Mutations at the interface between a nanobody and YcgZ

The surface covered by the binder was a mostly helical patch of YcgZ, a two-component-system connector protein from Enterobacterales. It combined leucines, alanines and a cysteine with polar and charged residues, including an arginine on a loop. The binder was a nanobody, numbered here sequentially along its chain, as was the target. All structures and binding effects described below were computed predictions, and none was measured.

Target sequence: MQQQRWTPGTNKALAPRFEMADMDIPTQQETLGQIVADILRAGQSVNRKAICARLLTKLDGVSSKEMEKHYHGLLALVLGRE

Starting nanobody sequence: EVQLVESGGGLVQAGGSLRLFCAASGFSVDYYTMAWLRQAPGKRREWVADILMDGRIGYADSVKDRFTISRDNAKNTVSLQMNSLKPEDTAIYFCARAKNEDVFDHIRDPDRVDYWGQGTQVTVSS

Here is the predicted structure of the unmutated complex.
């Protein structure tokens, strides 16, 4: 159970707890790995369409700005924009 | 909250032009398949054009070479340039966003839409 504790992030110059909320942002590799595993468990083909559909569904449920940025970064990666 | 707001409709003479705009909020148009559909009186809503998540573009045969769809990521808008308008183009035009599972497919079926705008009337007089 984690509360009020700091975790590593991209900009950790310390601000009030709101700006540096204890965010456990996965790496891109961790999120993609979980998505690919989920697609395979569902008996579906792994491709850009399936990965993007899953990323968009995660965005629909997102409540944090940091996770939103994380999912947008993954979409850009999958679409070959970065 | 996802919202789509169309504008740019109006009355125009046959052969004229109009440009429709769809302002999106609550999501980035850059990461979805966006479409224009239209509904004439007494007819079913029909697909006009779309721009897919990966940038591919499609047009209905009836509007090909006359209409151009485009996306402006900075303004978070989708637009439809309509040239050489005909009376049969008269309809309410709707902006639409595809369901997440359909973002790599052209939205020829309205059942693939998860959000609609309110529509903007286009009337082409002879």
């Amino acid at each position: 159970m984690q509360q009020q504790r700091w975790t590593p992030g991209t900009n950790k110059a310390l601000a009030p707890r709101f700006e540096m909320a204890d965010m456990d942002i996965p790496t891109q590799q961790e999120t993609l790995g979980q998505i690919v595993a989920d697609i395979l468990r569902a008996g579906q083909s792994v491709n850009r369409k399936a990965i993007c559909a899953r990323l968009l569904t995660k965005l629909d449920g997102v409540s944090s700005k940091e996770m939103e940025k994380h999912y947008h970064g993954l979409l850009a990666l999958v679409l070959g924009r970065e | 909250e996802v919202q789509l707001v169309e504008s740019g409709g109006g009355l125009v003479q046959a052969g004229g032009s109009l440009r429709l705009f769809c302002a999106a909020s609550g999501f980035s148009v850059d990461y979805y398949t966006m479409a224009w559909l239209r509904q004439a009186p007494g007819k079913r809503r029909e697909w006009v054009a779309d721009i897919l998540m990966d940038g591919r573009i499609g047009y209905a045969d009836s509007v090909k070479d006359r209409f151009t769809i485009s996306r402006d990521n900075a303004k978070n808008t989708v637009s439809l340039q309509m040239n050489s308008l005909k009376p049969e183009d008269t309809a309410i035009y709707f902006c639409a966003r595809a369901k997440n599972e359909d973002v790599f497919d052209h939205i020829r079926d309205p059942d693939r839409v998860d959000y609609w705008g309110q529509g903007t009337q286009v009337t082409v007089s002879s």

Each mutant was made from the working design, meaning the best sequence up to that point. The mutations lay in the nanobody's three binding loops, CDR1, CDR2 and CDR3.

(1) The first mutant changed aspartate 105 to glutamate in CDR3, where Asp105 formed a salt bridge with target Lys49. The prediction flagged it as possibly neutral for affinity, and aspartate was retained. Glu105 made the same bridge, suggesting that this charge pair could accommodate an extra methylene group.

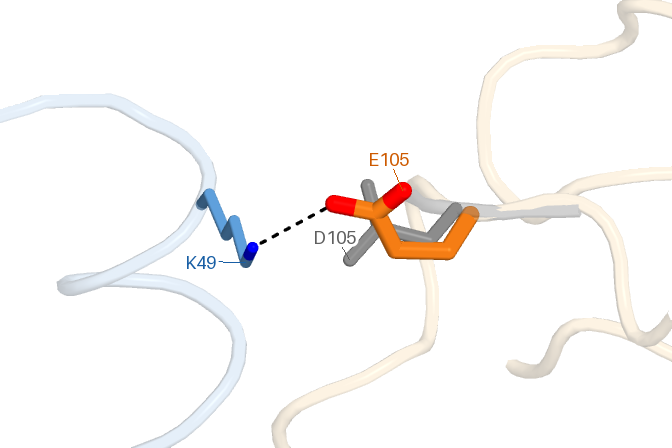
Aspartate 105 to glutamate beside target Lys49, with the old side chain in gray, the new one in orange and the target in blue. These views use one predicted model apiece and draw its polar contacts as dashes; the text follows the consensus of the predictions, so the two can differ.

(2) Mutation of tyrosine 31 to phenylalanine altered a CDR1 ring resting against target His72, Leu75, Leu79 and Arg81. If this change was made, binding was predicted to be better, and the mutant became the working design. Phe31 kept the same neighbours, so the gain may have come from removing a polar hydroxyl from leucine-rich surroundings.

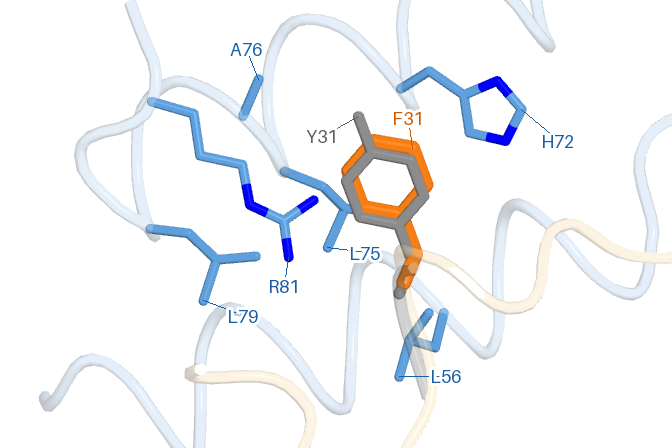
Tyrosine 31 to phenylalanine, with target His72, Leu75, Leu79 and Arg81.

(3) Changing phenylalanine 31 to serine removed the ring from those same target residues. With serine, the modelled hold on the target loosened greatly, and Phe31 stayed. The nanobody could not be placed reliably, probably because a small polar side chain left the leucines uncovered.

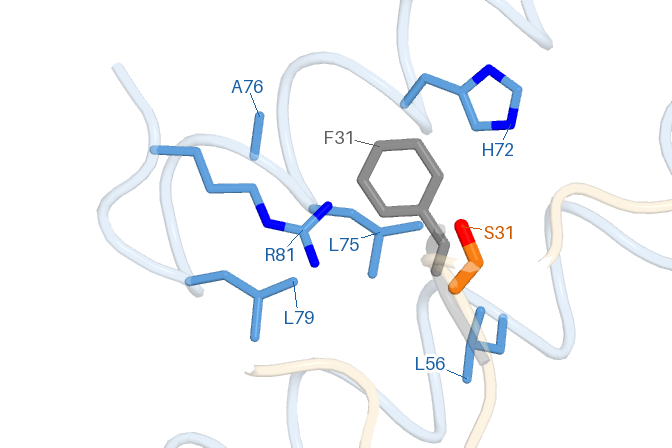
Phenylalanine 31 to serine, overlaid on the earlier pose, with target His72, Leu75, Leu79 and Arg81.

(4) Mutation of phenylalanine 31 to methionine offered that patch a flexible, nonpolar chain. The prediction flagged a possible large loss of affinity, and the mutant was set aside. No dependable binding geometry emerged, suggesting that the site needed the shape of a ring as well as hydrophobicity.

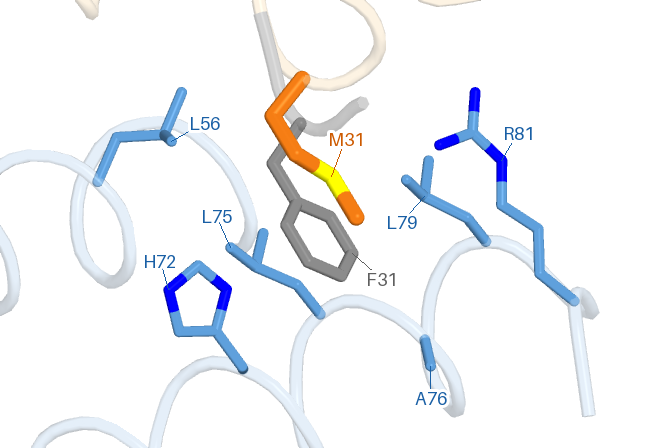
Phenylalanine 31 to methionine, with target His72, Leu75, Leu79 and Arg81.

(5) In CDR3, phenylalanine 104 to glutamate replaced a ring lying against target Arg48, Lys49 and Leu79. If glutamate was introduced, binding was expected to be far poorer, so Phe104 remained. The mutant's placement was uncertain. Nearby positive charges apparently could not compensate for lost packing against the leucine and the aliphatic stems of the basic residues.

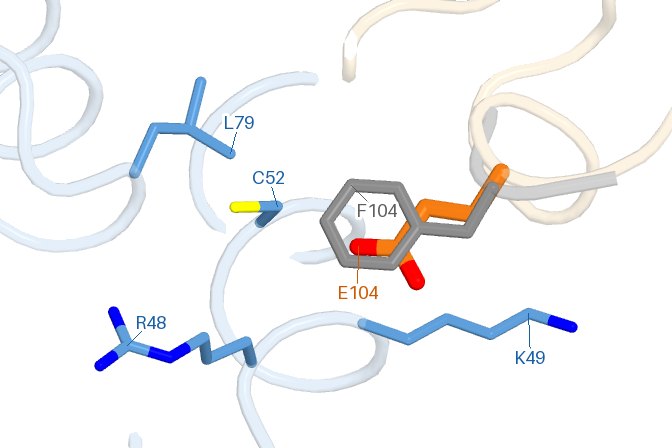
Phenylalanine 104 to glutamate, with target Arg48, Lys49, Cys52 and Leu79.

(6) In CDR1, tyrosine 32 to phenylalanine altered a residue that touched target Leu56 and, in the working design, hydrogen-bonded to target Asp60. With phenylalanine, the predicted hold loosened, and tyrosine was kept. The new contacts could not be assigned with confidence, but losing the hydrogen-bond donor for Asp60 was a plausible cause.

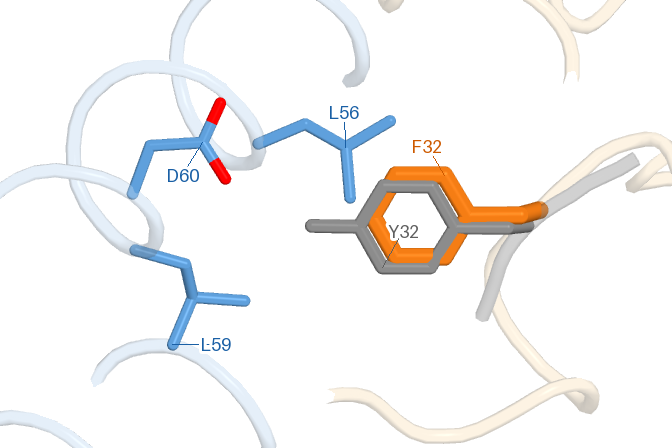
Tyrosine 32 to phenylalanine, with target Leu56, Leu59 and Asp60.

(7) Mutation of glutamate 101 to aspartate shortened a CDR3 side chain that only grazed target Lys49 and Ala53. A possible large drop in affinity was flagged by the prediction, and Glu101 stayed. No reliable complex was obtained. Such marginal contacts did not explain the result, although an effect on loop conformation was conceivable.

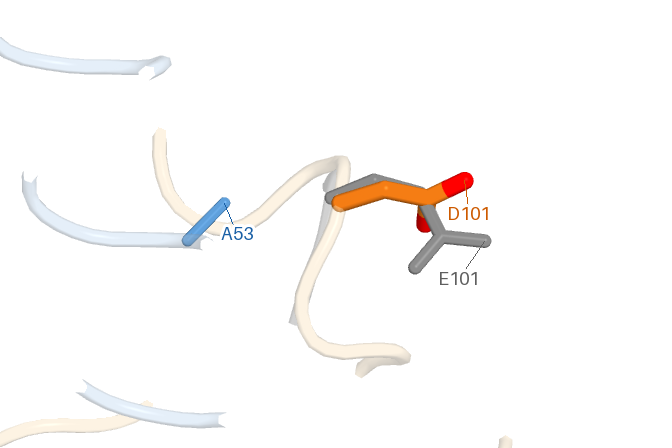
Glutamate 101 to aspartate, beside target Ala53.

(8) Changing tyrosine 32 to aspartate put an acid where the tyrosine had met target Leu56 and Asp60. If this mutation was made, binding was predicted to be much poorer, and it was not adopted. The binding mode was unresolved. Aspartate probably gave up the leucine contact while also repelling Asp60.

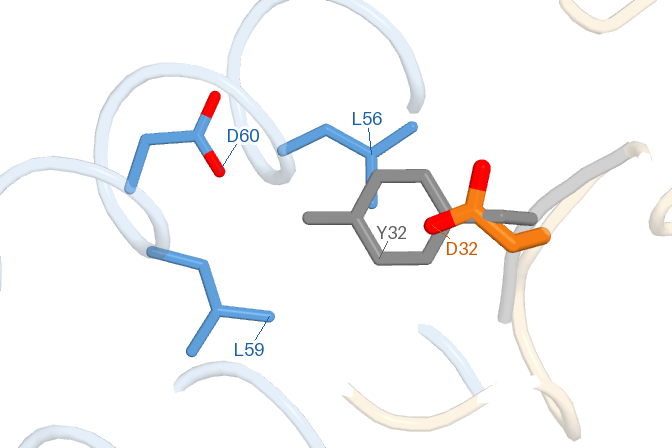
Tyrosine 32 to aspartate, overlaid on the earlier pose, with target Leu56, Leu59 and Asp60.

(9) Mutation of valine 103 to tryptophan enlarged a CDR3 residue that sat against target Leu56. With tryptophan, the computed hold weakened sharply, so valine was retained. The nanobody had no well-defined position, perhaps because the bulky indole could not fit between the loop and the target helix.

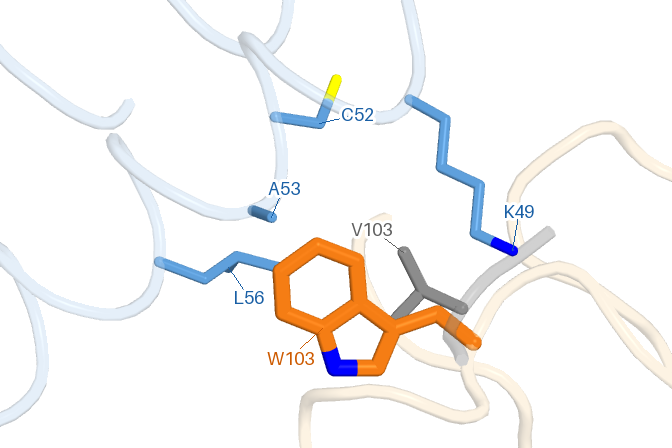
Valine 103 to tryptophan, with target Lys49, Cys52, Ala53 and Leu56.

(10) Changing aspartate 105 to glycine removed the CDR3 side chain paired with target Lys49. The prediction flagged a possible steep loss of affinity, and Asp105 remained. No trustworthy structure resulted. Since glutamate had been tolerated, the missing negative charge was a likely cause, though glycine may also have made the loop more mobile.

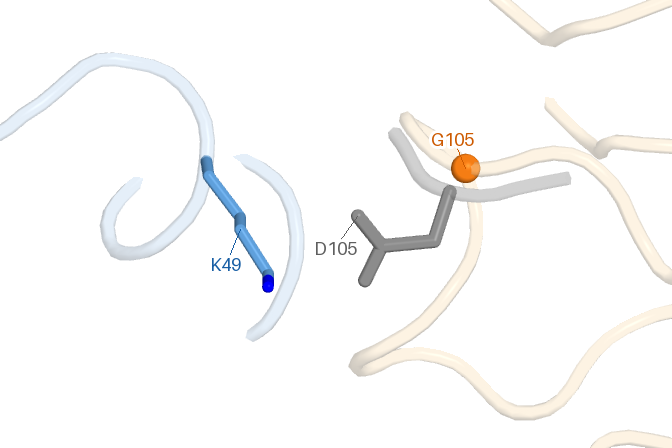
Aspartate 105 to glycine, beside target Lys49.

(11) Mutation of asparagine 100 to glutamine lengthened a CDR3 residue that contacted target Leu56 and hydrogen-bonded to target Thr57 and Asp60. If glutamine was used, binding was expected to be far poorer, so asparagine stayed. The interface could not be modelled reliably. Hydrogen bonds depend on distance and angle, and the extra methylene probably displaced the amide from its partners.

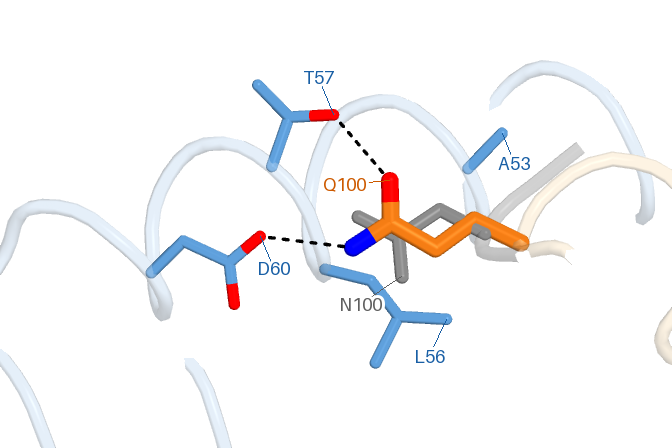
Asparagine 100 to glutamine, with target Ala53, Leu56, Thr57 and Asp60.

(12) Changing tyrosine 32 to tryptophan enlarged the CDR1 residue that touched target Leu56 and hydrogen-bonded to Asp60. With tryptophan, the modelled hold loosened, and the working design was unchanged. Trp32 lay against both target residues but lacked the hydrogen bond, while binder Phe31 gained contact with target Ala76. The added packing apparently did not make up for the polar interaction.

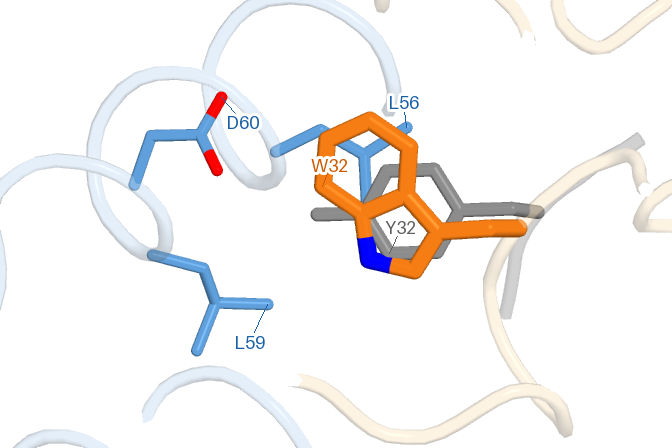
Tyrosine 32 to tryptophan, with target Leu56, Leu59 and Asp60.

(13) In CDR2, methionine 53 to isoleucine replaced a residue that contacted target Cys52, Leu56 and Leu79 and made a backbone hydrogen bond to target Arg81. The prediction flagged a possible affinity gain, and this mutant became the working design. Ile53 kept only the Leu79 contact and the backbone bond. The contacts therefore did not explain the gain, although a less flexible, branched side chain may have been easier to order on binding.

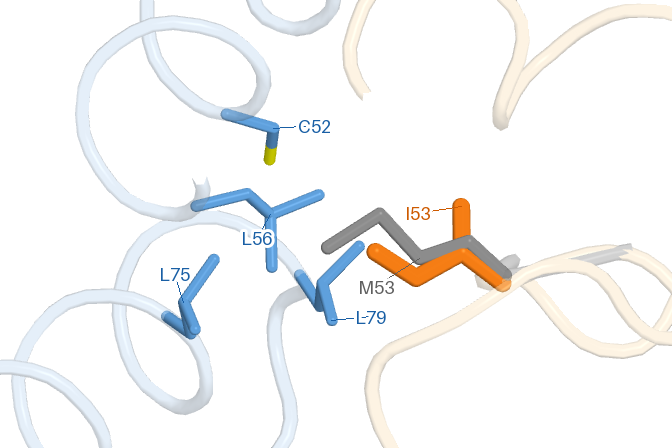
Methionine 53 to isoleucine, with target Cys52, Leu56, Leu75 and Leu79.

(14) Mutation of phenylalanine 104 to glutamate recurred in the Ile53 background, where the CDR3 ring touched target Arg48, Lys49, Cys52 and Leu79. If the change was made here, binding was again predicted to be far poorer, and Phe104 was kept. The complex was once more ill-defined, consistent with a need for nonpolar packing in either background.

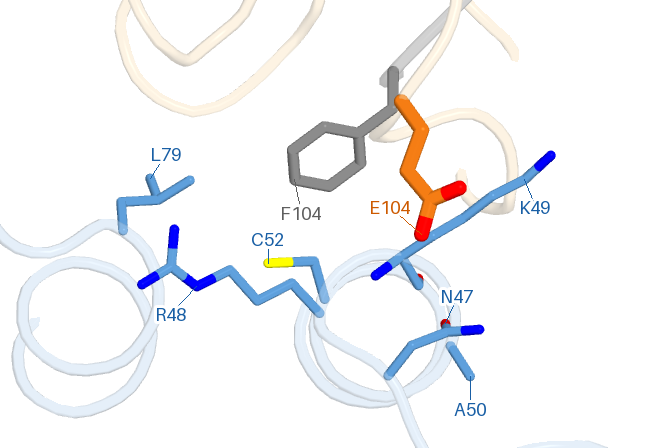
Phenylalanine 104 to glutamate, overlaid on the earlier pose, with target Arg48, Lys49, Cys52 and Leu79.

(15) Mutation of phenylalanine 31 to serine was also repeated, taking the CDR1 ring away from target His72, Leu75, Leu79 and Arg81. With serine, the predicted hold slackened greatly, and Phe31 remained. No convincing arrangement was found, suggesting that Ile53 had not relieved the dependence on this ring.

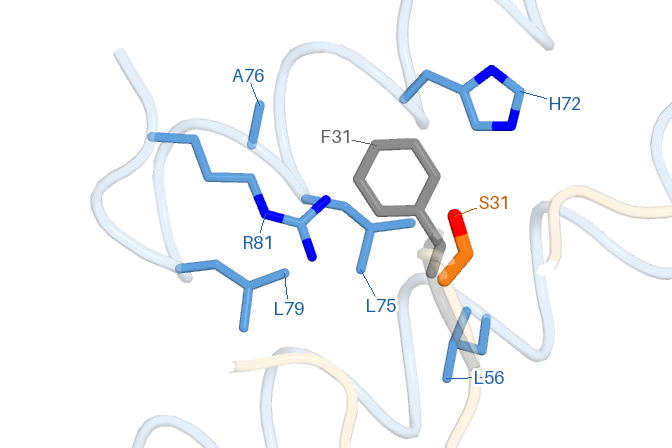
Phenylalanine 31 to serine, overlaid on the earlier pose, with target His72, Leu75, Leu79 and Arg81.

(16) Changing glutamate 101 to lysine reversed the charge of the CDR3 residue that brushed target Lys49 and Ala53. The prediction flagged it as possibly making little difference to affinity, and glutamate was retained. Lys101 made the same faint contacts. Charge thus seemed unimportant here, and the earlier aspartate result may instead have reflected side-chain length or backbone preference.

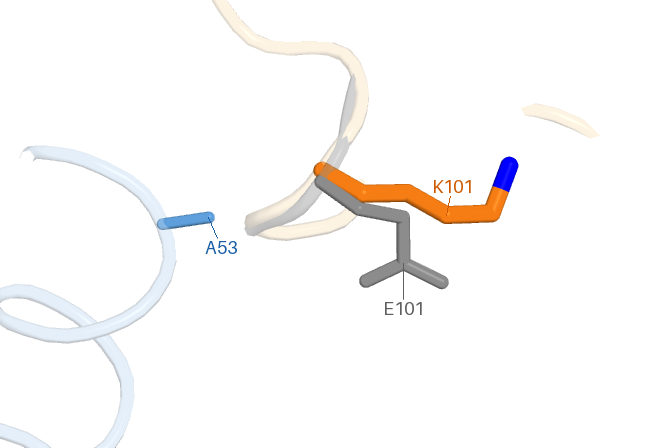
Glutamate 101 to lysine, beside target Ala53.

(17) Mutation of tyrosine 32 to arginine replaced the CDR1 residue that rested on target Leu56 and hydrogen-bonded to Asp60. If arginine was introduced, binding was expected to be far better, and the mutant became the working design. Arg32 preserved the leucine contact and formed a salt bridge with Asp60. Its long stem and charged tip probably served both of tyrosine's roles while strengthening the polar one, which phenylalanine, aspartate and tryptophan had apparently not fulfilled.

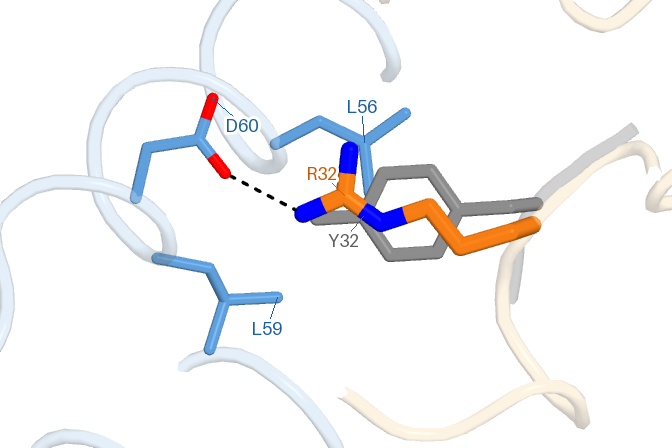
Tyrosine 32 to arginine, with target Leu56, Leu59 and Asp60.

(18) Changing serine 28 to phenylalanine enlarged a CDR1 residue that scarcely reached target His72. With phenylalanine, the computed hold was essentially unchanged, so serine stayed. Phe28 did settle against His72, but this apparently peripheral contact seemed to add little.

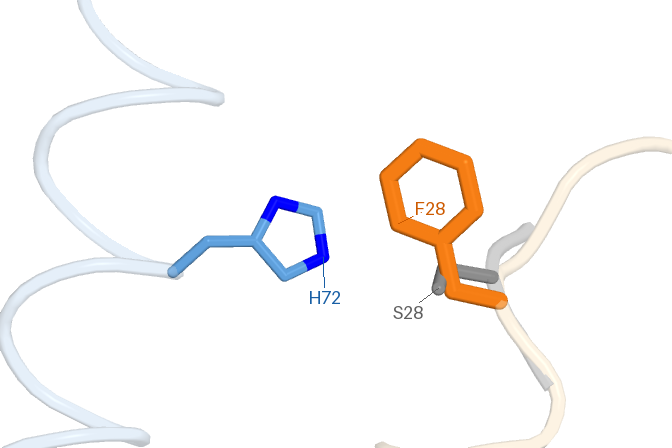
Serine 28 to phenylalanine, beside target His72.

The best design overall carried tyrosine 31 to phenylalanine, methionine 53 to isoleucine and tyrosine 32 to arginine. It was predicted to bind far better than the starting nanobody, and its interface was modelled with confidence. In that complex, binder Arg97 of CDR3 also formed a salt bridge with target Asp60.

Final nanobody sequence: EVQLVESGGGLVQAGGSLRLFCAASGFSVDFRTMAWLRQAPGKRREWVADILIDGRIGYADSVKDRFTISRDNAKNTVSLQMNSLKPEDTAIYFCARAKNEDVFDHIRDPDRVDYWGQGTQVTVSS

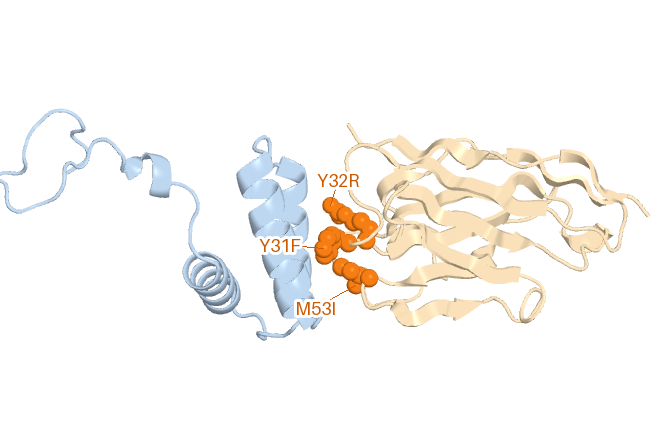
The whole final complex, with YcgZ in pale blue, the nanobody in pale orange and the side chains that differ from the start as orange spheres.

Taken together, the predictions favored a binder that covered the target's leucines with well-fitted nonpolar groups and paired with the charges beside them. On the nanobody, this meant phenylalanine at 31 against target Leu75 and Leu79, phenylalanine at 104 against target Cys52 and Leu79, isoleucine at 53, and a compact valine at 103 against target Leu56. Target Asp60 was best served by arginine at 32 alongside asparagine at 100, and target Lys49 by either acidic residue at 105. Binder Asp30 paired with target Arg81 in both the starting and final models, although no mutant tested its contribution.

The predictions disfavored replacing the ring at 31 with serine or methionine, placing an acid at 32 or 104, giving up the polar link from 32 to Asp60, removing the acid at 105, and putting tryptophan at 103. Even a difference of one methylene, as in glutamine at 100 or aspartate at 101, carried a large predicted cost, whereas lysine at 101 and an extra ring at 28 offered no evident advantage.